Changing a minibinder against a Planctomycetota protein

The target is a polymerase nucleotidyl transferase domain-containing protein from Planctomycetota, possibly a single domain of it.

Target sequence: MPPLTEYKLLPEGVCTLTLAQVERLFGSFQRSDRRVKLYQQLSEYVTELRQAKLNVSLIVNGSFVMPAVDDPEDIDLILVLPRDWDSQADVRPFEYNLLSKRAIKRKYGFDVFVVRDGSPEEREWIAFFTQINVKWCQPPHDLPIDCKKGLVRITL

Starting binder: MKDRKIRLVRKLIKQAAFYLYKAYKQRNKDMLIDALRKLKKIVKSILKNYSDEEKEEYYKEFREGIIKYFYDGRKDDDDIFDLILNF

Backbone model:
Amino acid sequence: MPPLTEYKLLPEGVCTLTLAQVERLFGSFQRSDRRVKLYQQLSEYVTELRQAKLNVSLIVNGSFVMPAVDDPEDIDLILVLPRDWDSQADVRPFEYNLLSKRAIKRKYGFDVFVVRDGSPEEREWIAFFTQINVKWCQPPHDLPIDCKKGLVRITL
Amino acid sequence: MKDRKIRLVRKLIKQAAFYLYKAYKQRNKDMLIDALRKLKKIVKSILKNYSDEEKEEYYKEFREGIIKYFYDGRKDDDDIFDLILNF
Repeated sequence: MPPLTEYKLLPEGVCTLTLAQVERLFGSFQRSDRRVKLYQQLSEYVTELRQAKLNVSLIVNGSFVMPAVDDPEDIDLILVLPRDWDSQADVRPFEYNLLSKRAIKRKYGFDVFVVRDGSPEEREWIAFFTQINVKWCQPPHDLPIDCKKGLVRITL
Repeated sequence: MKDRKIRLVRKLIKQAAFYLYKAYKQRNKDMLIDALRKLKKIVKSILKNYSDEEKEEYYKEFREGIIKYFYDGRKDDDDIFDLILNF
């Protein structure tokens, strides 16, 4: 459990948490009803990925991983495929929707960005989500414009 | 104050340009539409207490700024360009 910065943000970098730790830190009922619902949706998606035995990982981003935000609107995910991923060899046709941006958005409400482990695309999306969205730099939140946050990797 | 507001607008343009560039590279119209919708929502929040005339000045600045960041990488994709212009 990494200590928060002076701005109540995860420290810059990607920290690995279990799904249970994510629930306790970001998805508990005591924090908000929306966080409980978002966590439930995330847990369902993770469960389906595990049941399909897909060798992938997730990086959880956005205001959901900002502990001071009571009611995040959604969850943004980076779905990380292994470096040697072959979609025809590694996923059955009926499981394709588990990796489809459109299907995931429709079923779970998540924005997902699919990348390969170690790719330039992975680094670009991590850098993008490390920046604080302009929304949180405005009143009443007033975070510094240059502020950065950490992200959460979920182990599957 | 005014300097902070300008810095916020420029940060937003930079973030939006990244999304638009990714949508352009992927020929992904849904990703582009999602990015424009998110951008519009944030702009409305920044400009919440401004008059309609002031809002339109900033909308013009956003459109011009996005075109500046995006246009040099653009091929002849009139649909994407029209979406940017009608922001």

All structures and effects here are computed, not measured, and come from comparing predicted interfaces.

Binder K2 has no lasting target contact, R4 hydrogen-bonds to the backbone of target C137 and L143, and Y19 rests against target F113, W125 and F128. Does binding get better or worse with K2->T + R4->K + Y19->F?

Prediction: Most likely neither, so the start remains the working design. T2 stays uninvolved, K4 trades the backbone bonds for a salt bridge with target D142, and F19 keeps its aromatic neighbours, suggesting the hydroxyl is dispensable.

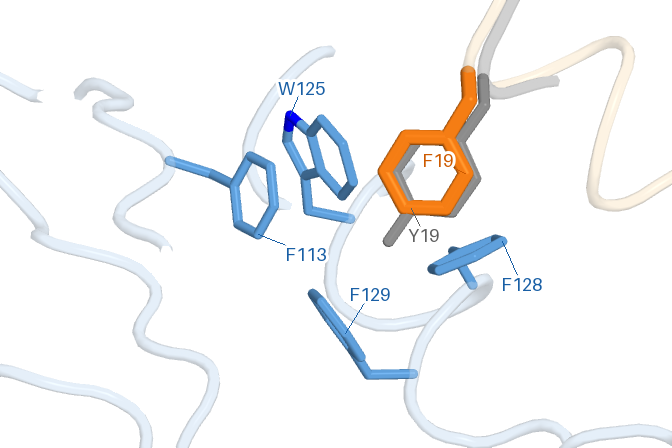
Y19->F beside target F113, W125 and F128, with the old side chain gray, the new orange and target residues blue. Only one of the repeated predictions is pictured each time, with dashes for its possible hydrogen bonds; the text follows the consensus of the predictions, so the two can differ.

Binder L12 lies against target V134, while I42 grazes N133 and V134. Tighter or looser binding after L12->Y + I42->L?

Prediction: Looser, and the mutant is dropped. Its position on the target is uncertain, leaving no contacts to interpret, though tyrosine may be too bulky beside V134.

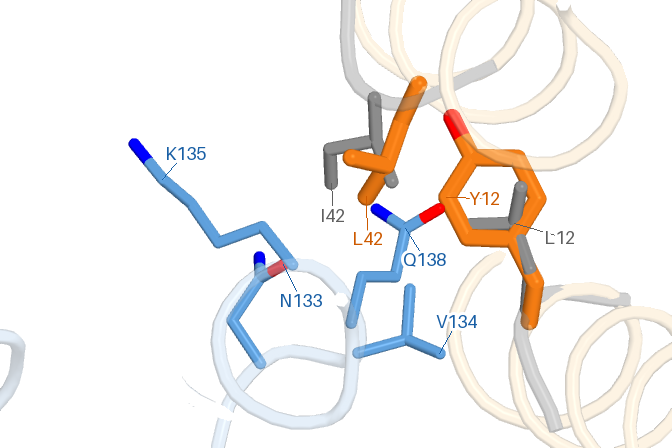
L12->Y + I42->L near target N133, V134 and Q138.

Binder R7 touches target I145 and pairs with D146, and F18 covers target E124, W125 and F128. Should I expect R7->L + F18->D to boost binding?

Prediction: No, expect a decline. The mutant cannot be placed reliably and is set aside. Aspartate plausibly removes aromatic packing and repels E124, but the lost salt bridge could also contribute.

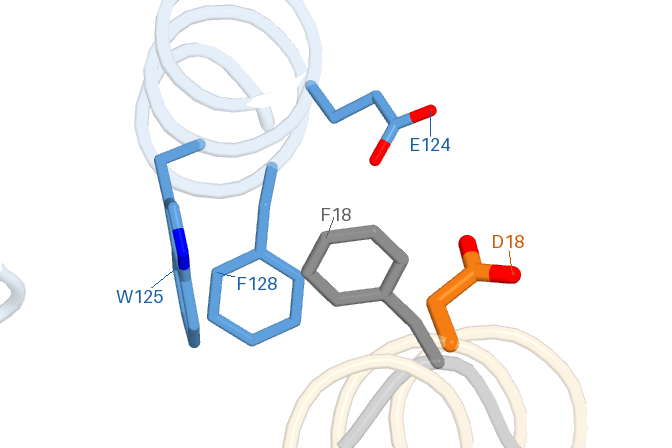
F18->D next to target E124, W125 and F128.

Binder L8 nestles against target V134, C137 and I145. I46 touches target Q138 and hydrogen-bonds to it through its own backbone. Is L8->Y + I46->K predicted to strengthen or weaken binding?

Prediction: Weaken it greatly, so neither change stays. No dependable complex emerges. A large ring or a new charge could each disrupt this largely nonpolar patch.

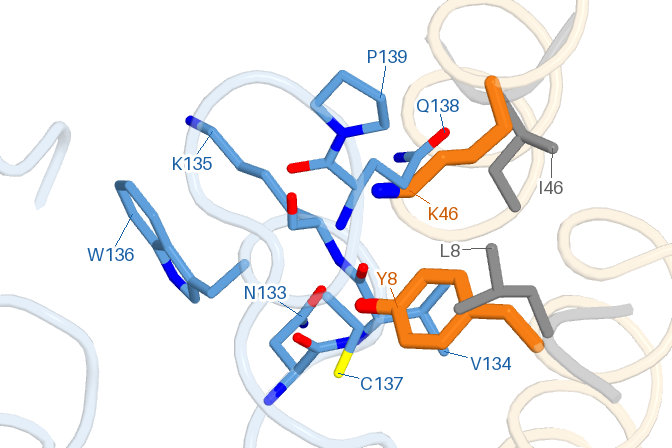
L8->Y + I46->K laid onto the earlier design's pose, near target V134, C137 and Q138.

Binder K11 hydrogen-bonds to the backbone of target I132 and I145 and lies along V134, C137 and I145. Y19 meets the target's aromatic cluster. Does K11->F + Y19->F make this a better binder?

Prediction: No, a far worse one, with no clear docking position, and it is discarded. Since Y19->F was tolerated earlier, suspicion falls on position 11, where phenylalanine cannot donate side-chain hydrogen bonds.

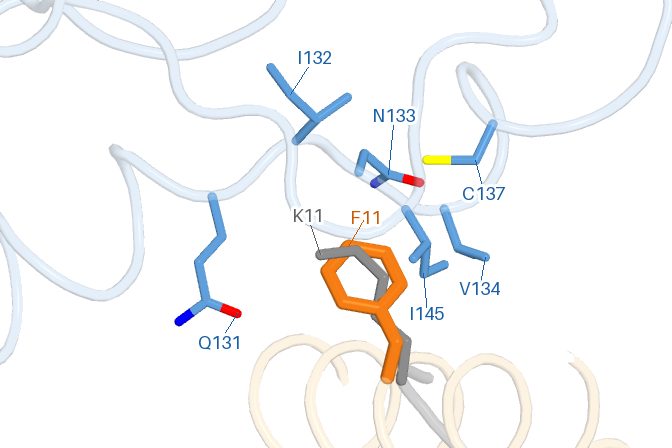
K11->F among target I132, V134, C137 and I145.

Consider Q15->R + K22->M. Binder Q15 hydrogen-bonds to the backbone of target I132, and K22 touches target W125 and pairs with E124. Does this raise, lower or preserve binding?

Prediction: Raises it, and this becomes the working design. R15 leans on target F128 and bonds to the backbone of F128 and Q131. M22 meets target E121 and W125, while binder K25 gains salt bridges to E121 and E124. Methionine may suit the tryptophan while K25 takes over the charge pairing, but the credit cannot be divided.

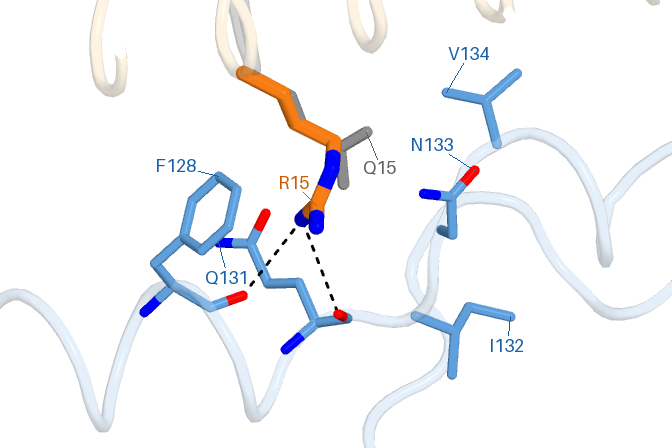
Q15->R near target F128, Q131 and I132.

Binder R7 still pairs with target D146, and I46 now only brushes target V134 and Q138. Is binding better or worse with R7->N + I46->V?

Prediction: Most likely neither, and the working design stands. N7 loses the salt bridge and just skims target I145, while V46 settles against V134 and Q138, restoring the backbone bond to Q138. A loss and a gain may cancel.

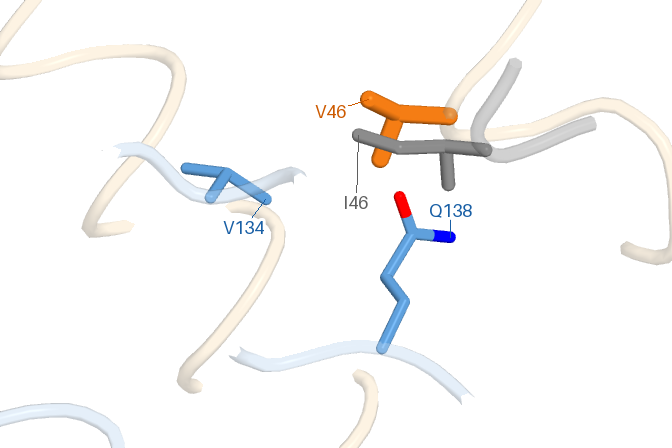
I46->V beside target V134 and Q138.

Binder K25 pairs with target E121 and E124, and I46 lightly contacts target V134 and Q138. Tighter or looser after K25->Y + I46->K?

Prediction: Much looser, with no trustworthy placement, so the mutant is dropped. Tyrosine gives up the salt bridges, but both mutants carrying I46->K fare very poorly, hinting that lysine is unsuitable there.

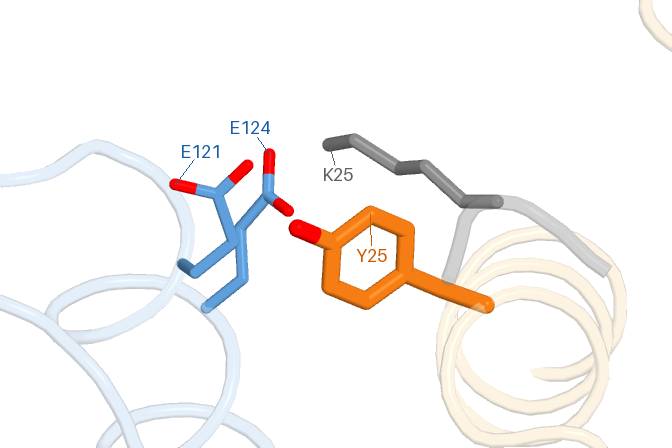
K25->Y facing target E121 and E124.

Binder R4 bonds to the backbone of target C137 and L143, R7 pairs with target D146, and K38 with target D111. Should I expect R4->H + R7->Y + K38->I to boost binding?

Prediction: No, expect a steep decline, and nothing is kept. The binder's placement becomes doubtful. Removing three positive side chains together may cost too much against an acidic surface, though the rings might also fit badly.

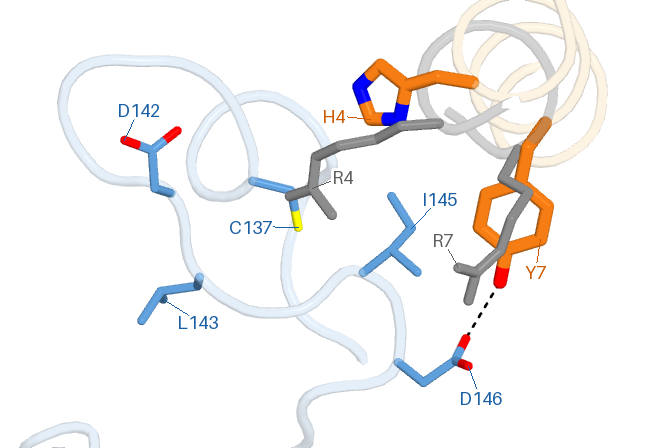
R4->H + R7->Y near target C137, L143, I145 and D146.

Binder K11 bonds to the backbone of target I132 and I145, Y19 touches target F113 and W125, and Q26 grazes target V114. Is K11->I + Y19->F + Q26->L predicted to strengthen or weaken binding?

Prediction: Weaken it sharply. The mutant finds no convincing fit and is set aside. Like phenylalanine, isoleucine lacks lysine's amino group, again pointing to position 11, although Q26->L may share the blame.

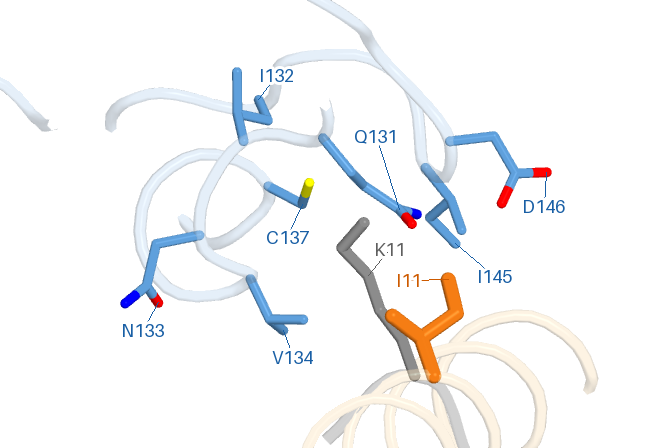
K11->I among target I132, V134, C137 and I145.

Binder I46 brushes target V134 and Q138, while Y58, in the third helix, makes no lasting target contact. Does I46->V + Y58->A make this a better binder?

Prediction: Yes, and it is the new working design. V46 again sits against V134 and Q138, with the backbone bond to Q138. The shorter side chain may allow a closer approach. A58 stays off the interface, so contacts do not explain any part it plays.

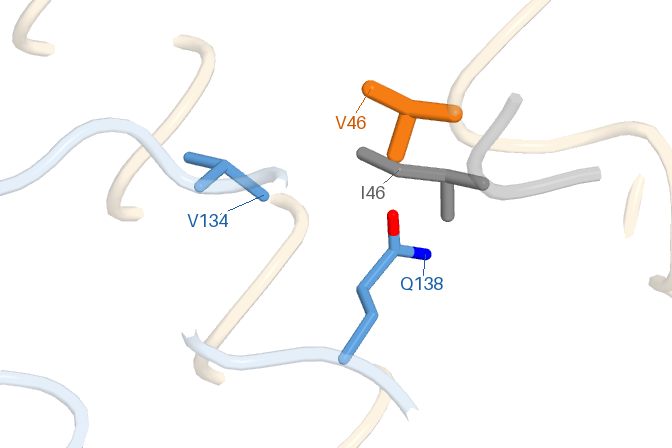
I46->V against target V134 and Q138.

Consider K25->N + K38->V. Binder K25 forms salt bridges with target E121 and E124, and K38 with target D111. Does this raise, lower or preserve binding?

Prediction: Preserves it, and the working design is unchanged. Neither new residue keeps steady contact with the target. These salt bridges seem expendable, perhaps because water competes for the charges.

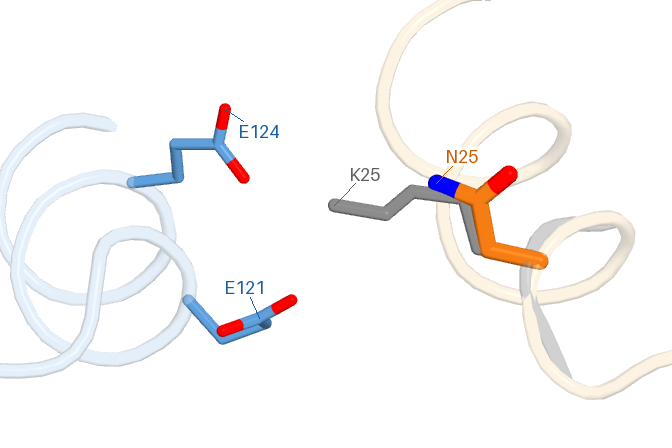
K25->N near target E121 and E124.

Binder L8 fits against target V134, C137 and I145, F18 covers target E124, W125 and F128, and Y50, in a loop, skims target Q138. Does binding get better or worse with L8->M + F18->Y + Y50->Q?

Prediction: Most likely far worse, so the mutant is discarded. Its position is unresolved and the cause unclear, though positions 8 and 18 may be sensitive even to modest changes of shape or polarity.

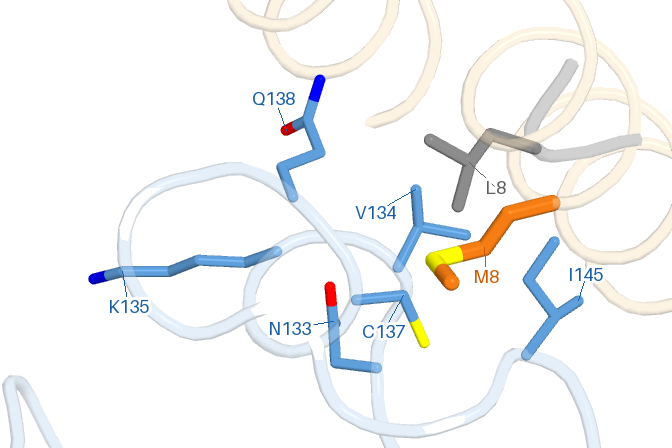
L8->M laid onto the earlier design's pose, near target V134, C137 and I145.

Binder K11 bonds to the backbone of target I132 and I145, R15 to that of F128 and Q131, and V46 rests on target V134 and Q138. Tighter or looser after K11->Y + R15->L + V46->L?

Prediction: Far looser, with no reliable complex, and none is kept. Every mutant replacing K11 suffers badly, which suggests its bonds matter, but either leucine could add to the damage.

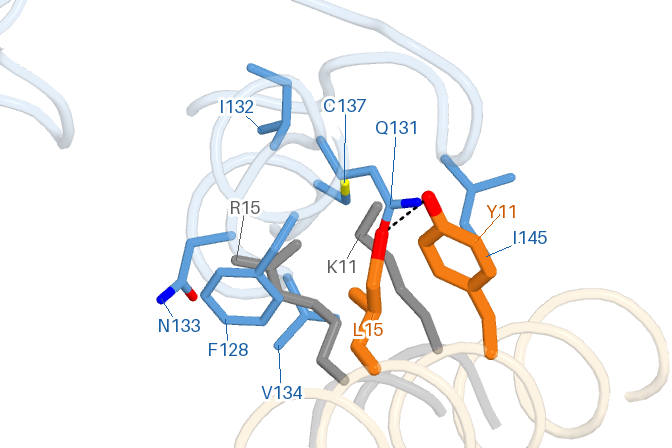
K11->Y + R15->L near target F128, Q131, I132 and I145.

Binder L12 touches target V134, R15 bonds to the backbone of target F128 and Q131, and K25 pairs with target E121 and E124. Should I expect L12->A + R15->N + K25->R to boost binding?

Prediction: Yes, a boost is likely, and all three changes are kept. A12 only grazes V134, N15 touches F128 without the backbone bonds, and R25 retains the salt bridges. Binder Q26 now contacts target E121 and hydrogen-bonds to W125 and the V114 backbone. Smaller side chains may let the helix settle differently, though no single change is isolated.

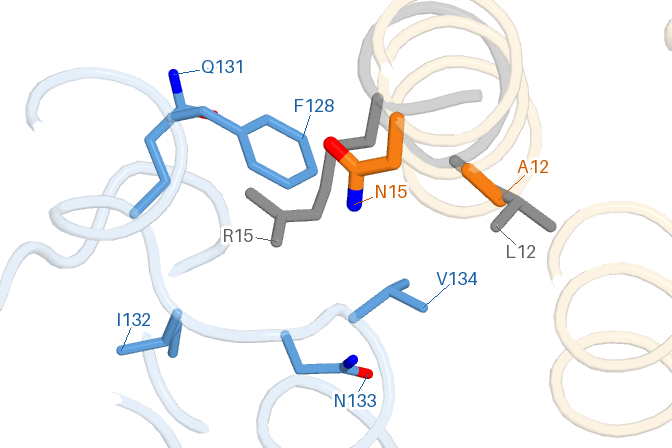
L12->A + R15->N beside target F128, I132 and V134.

This last working design is the best overall, with a confidently modelled interface and far better predicted binding than the start. It carries L12->A + Q15->N + K22->M + K25->R + I46->V + Y58->A.

Final binder: MKDRKIRLVRKAIKNAAFYLYMAYRQRNKDMLIDALRKLKKIVKSVLKNYSDEEKEEAYKEFREGIIKYFYDGRKDDDDIFDLILNF

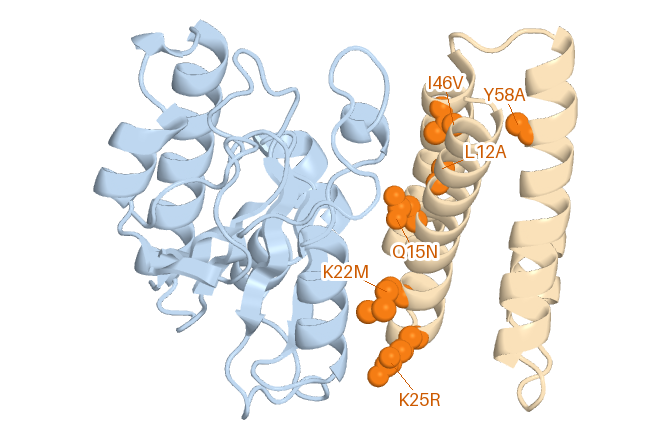
The whole final complex, target pale blue and binder pale orange, with side chains that differ from the start as orange spheres.

What does this target want from a binder? The predictions favor a first helix spanning two nonpolar patches. At target V134, C137 and I145, they favor binder L8, with K11 and R4 reaching backbone oxygens and a compact V46 alongside from the second helix. At target F113, W125 and F128, they favor F18, tyrosine or phenylalanine at 19, and M22. Small residues at 12 and 15 suit the stretch between, and Q26 adds hydrogen bonds.

Charge pairs complete the modelled interface: binder R25 with target E121 and E124, D30 with R102, D34 with K101, and K38 with D111. Those at 25 and 38 appear optional.

The predictions argue most consistently against replacing K11 with a nonpolar or aromatic residue, or putting lysine at 46. Rings at 8 or 12 and an acid at 18 also look risky, although each was tried only alongside other changes.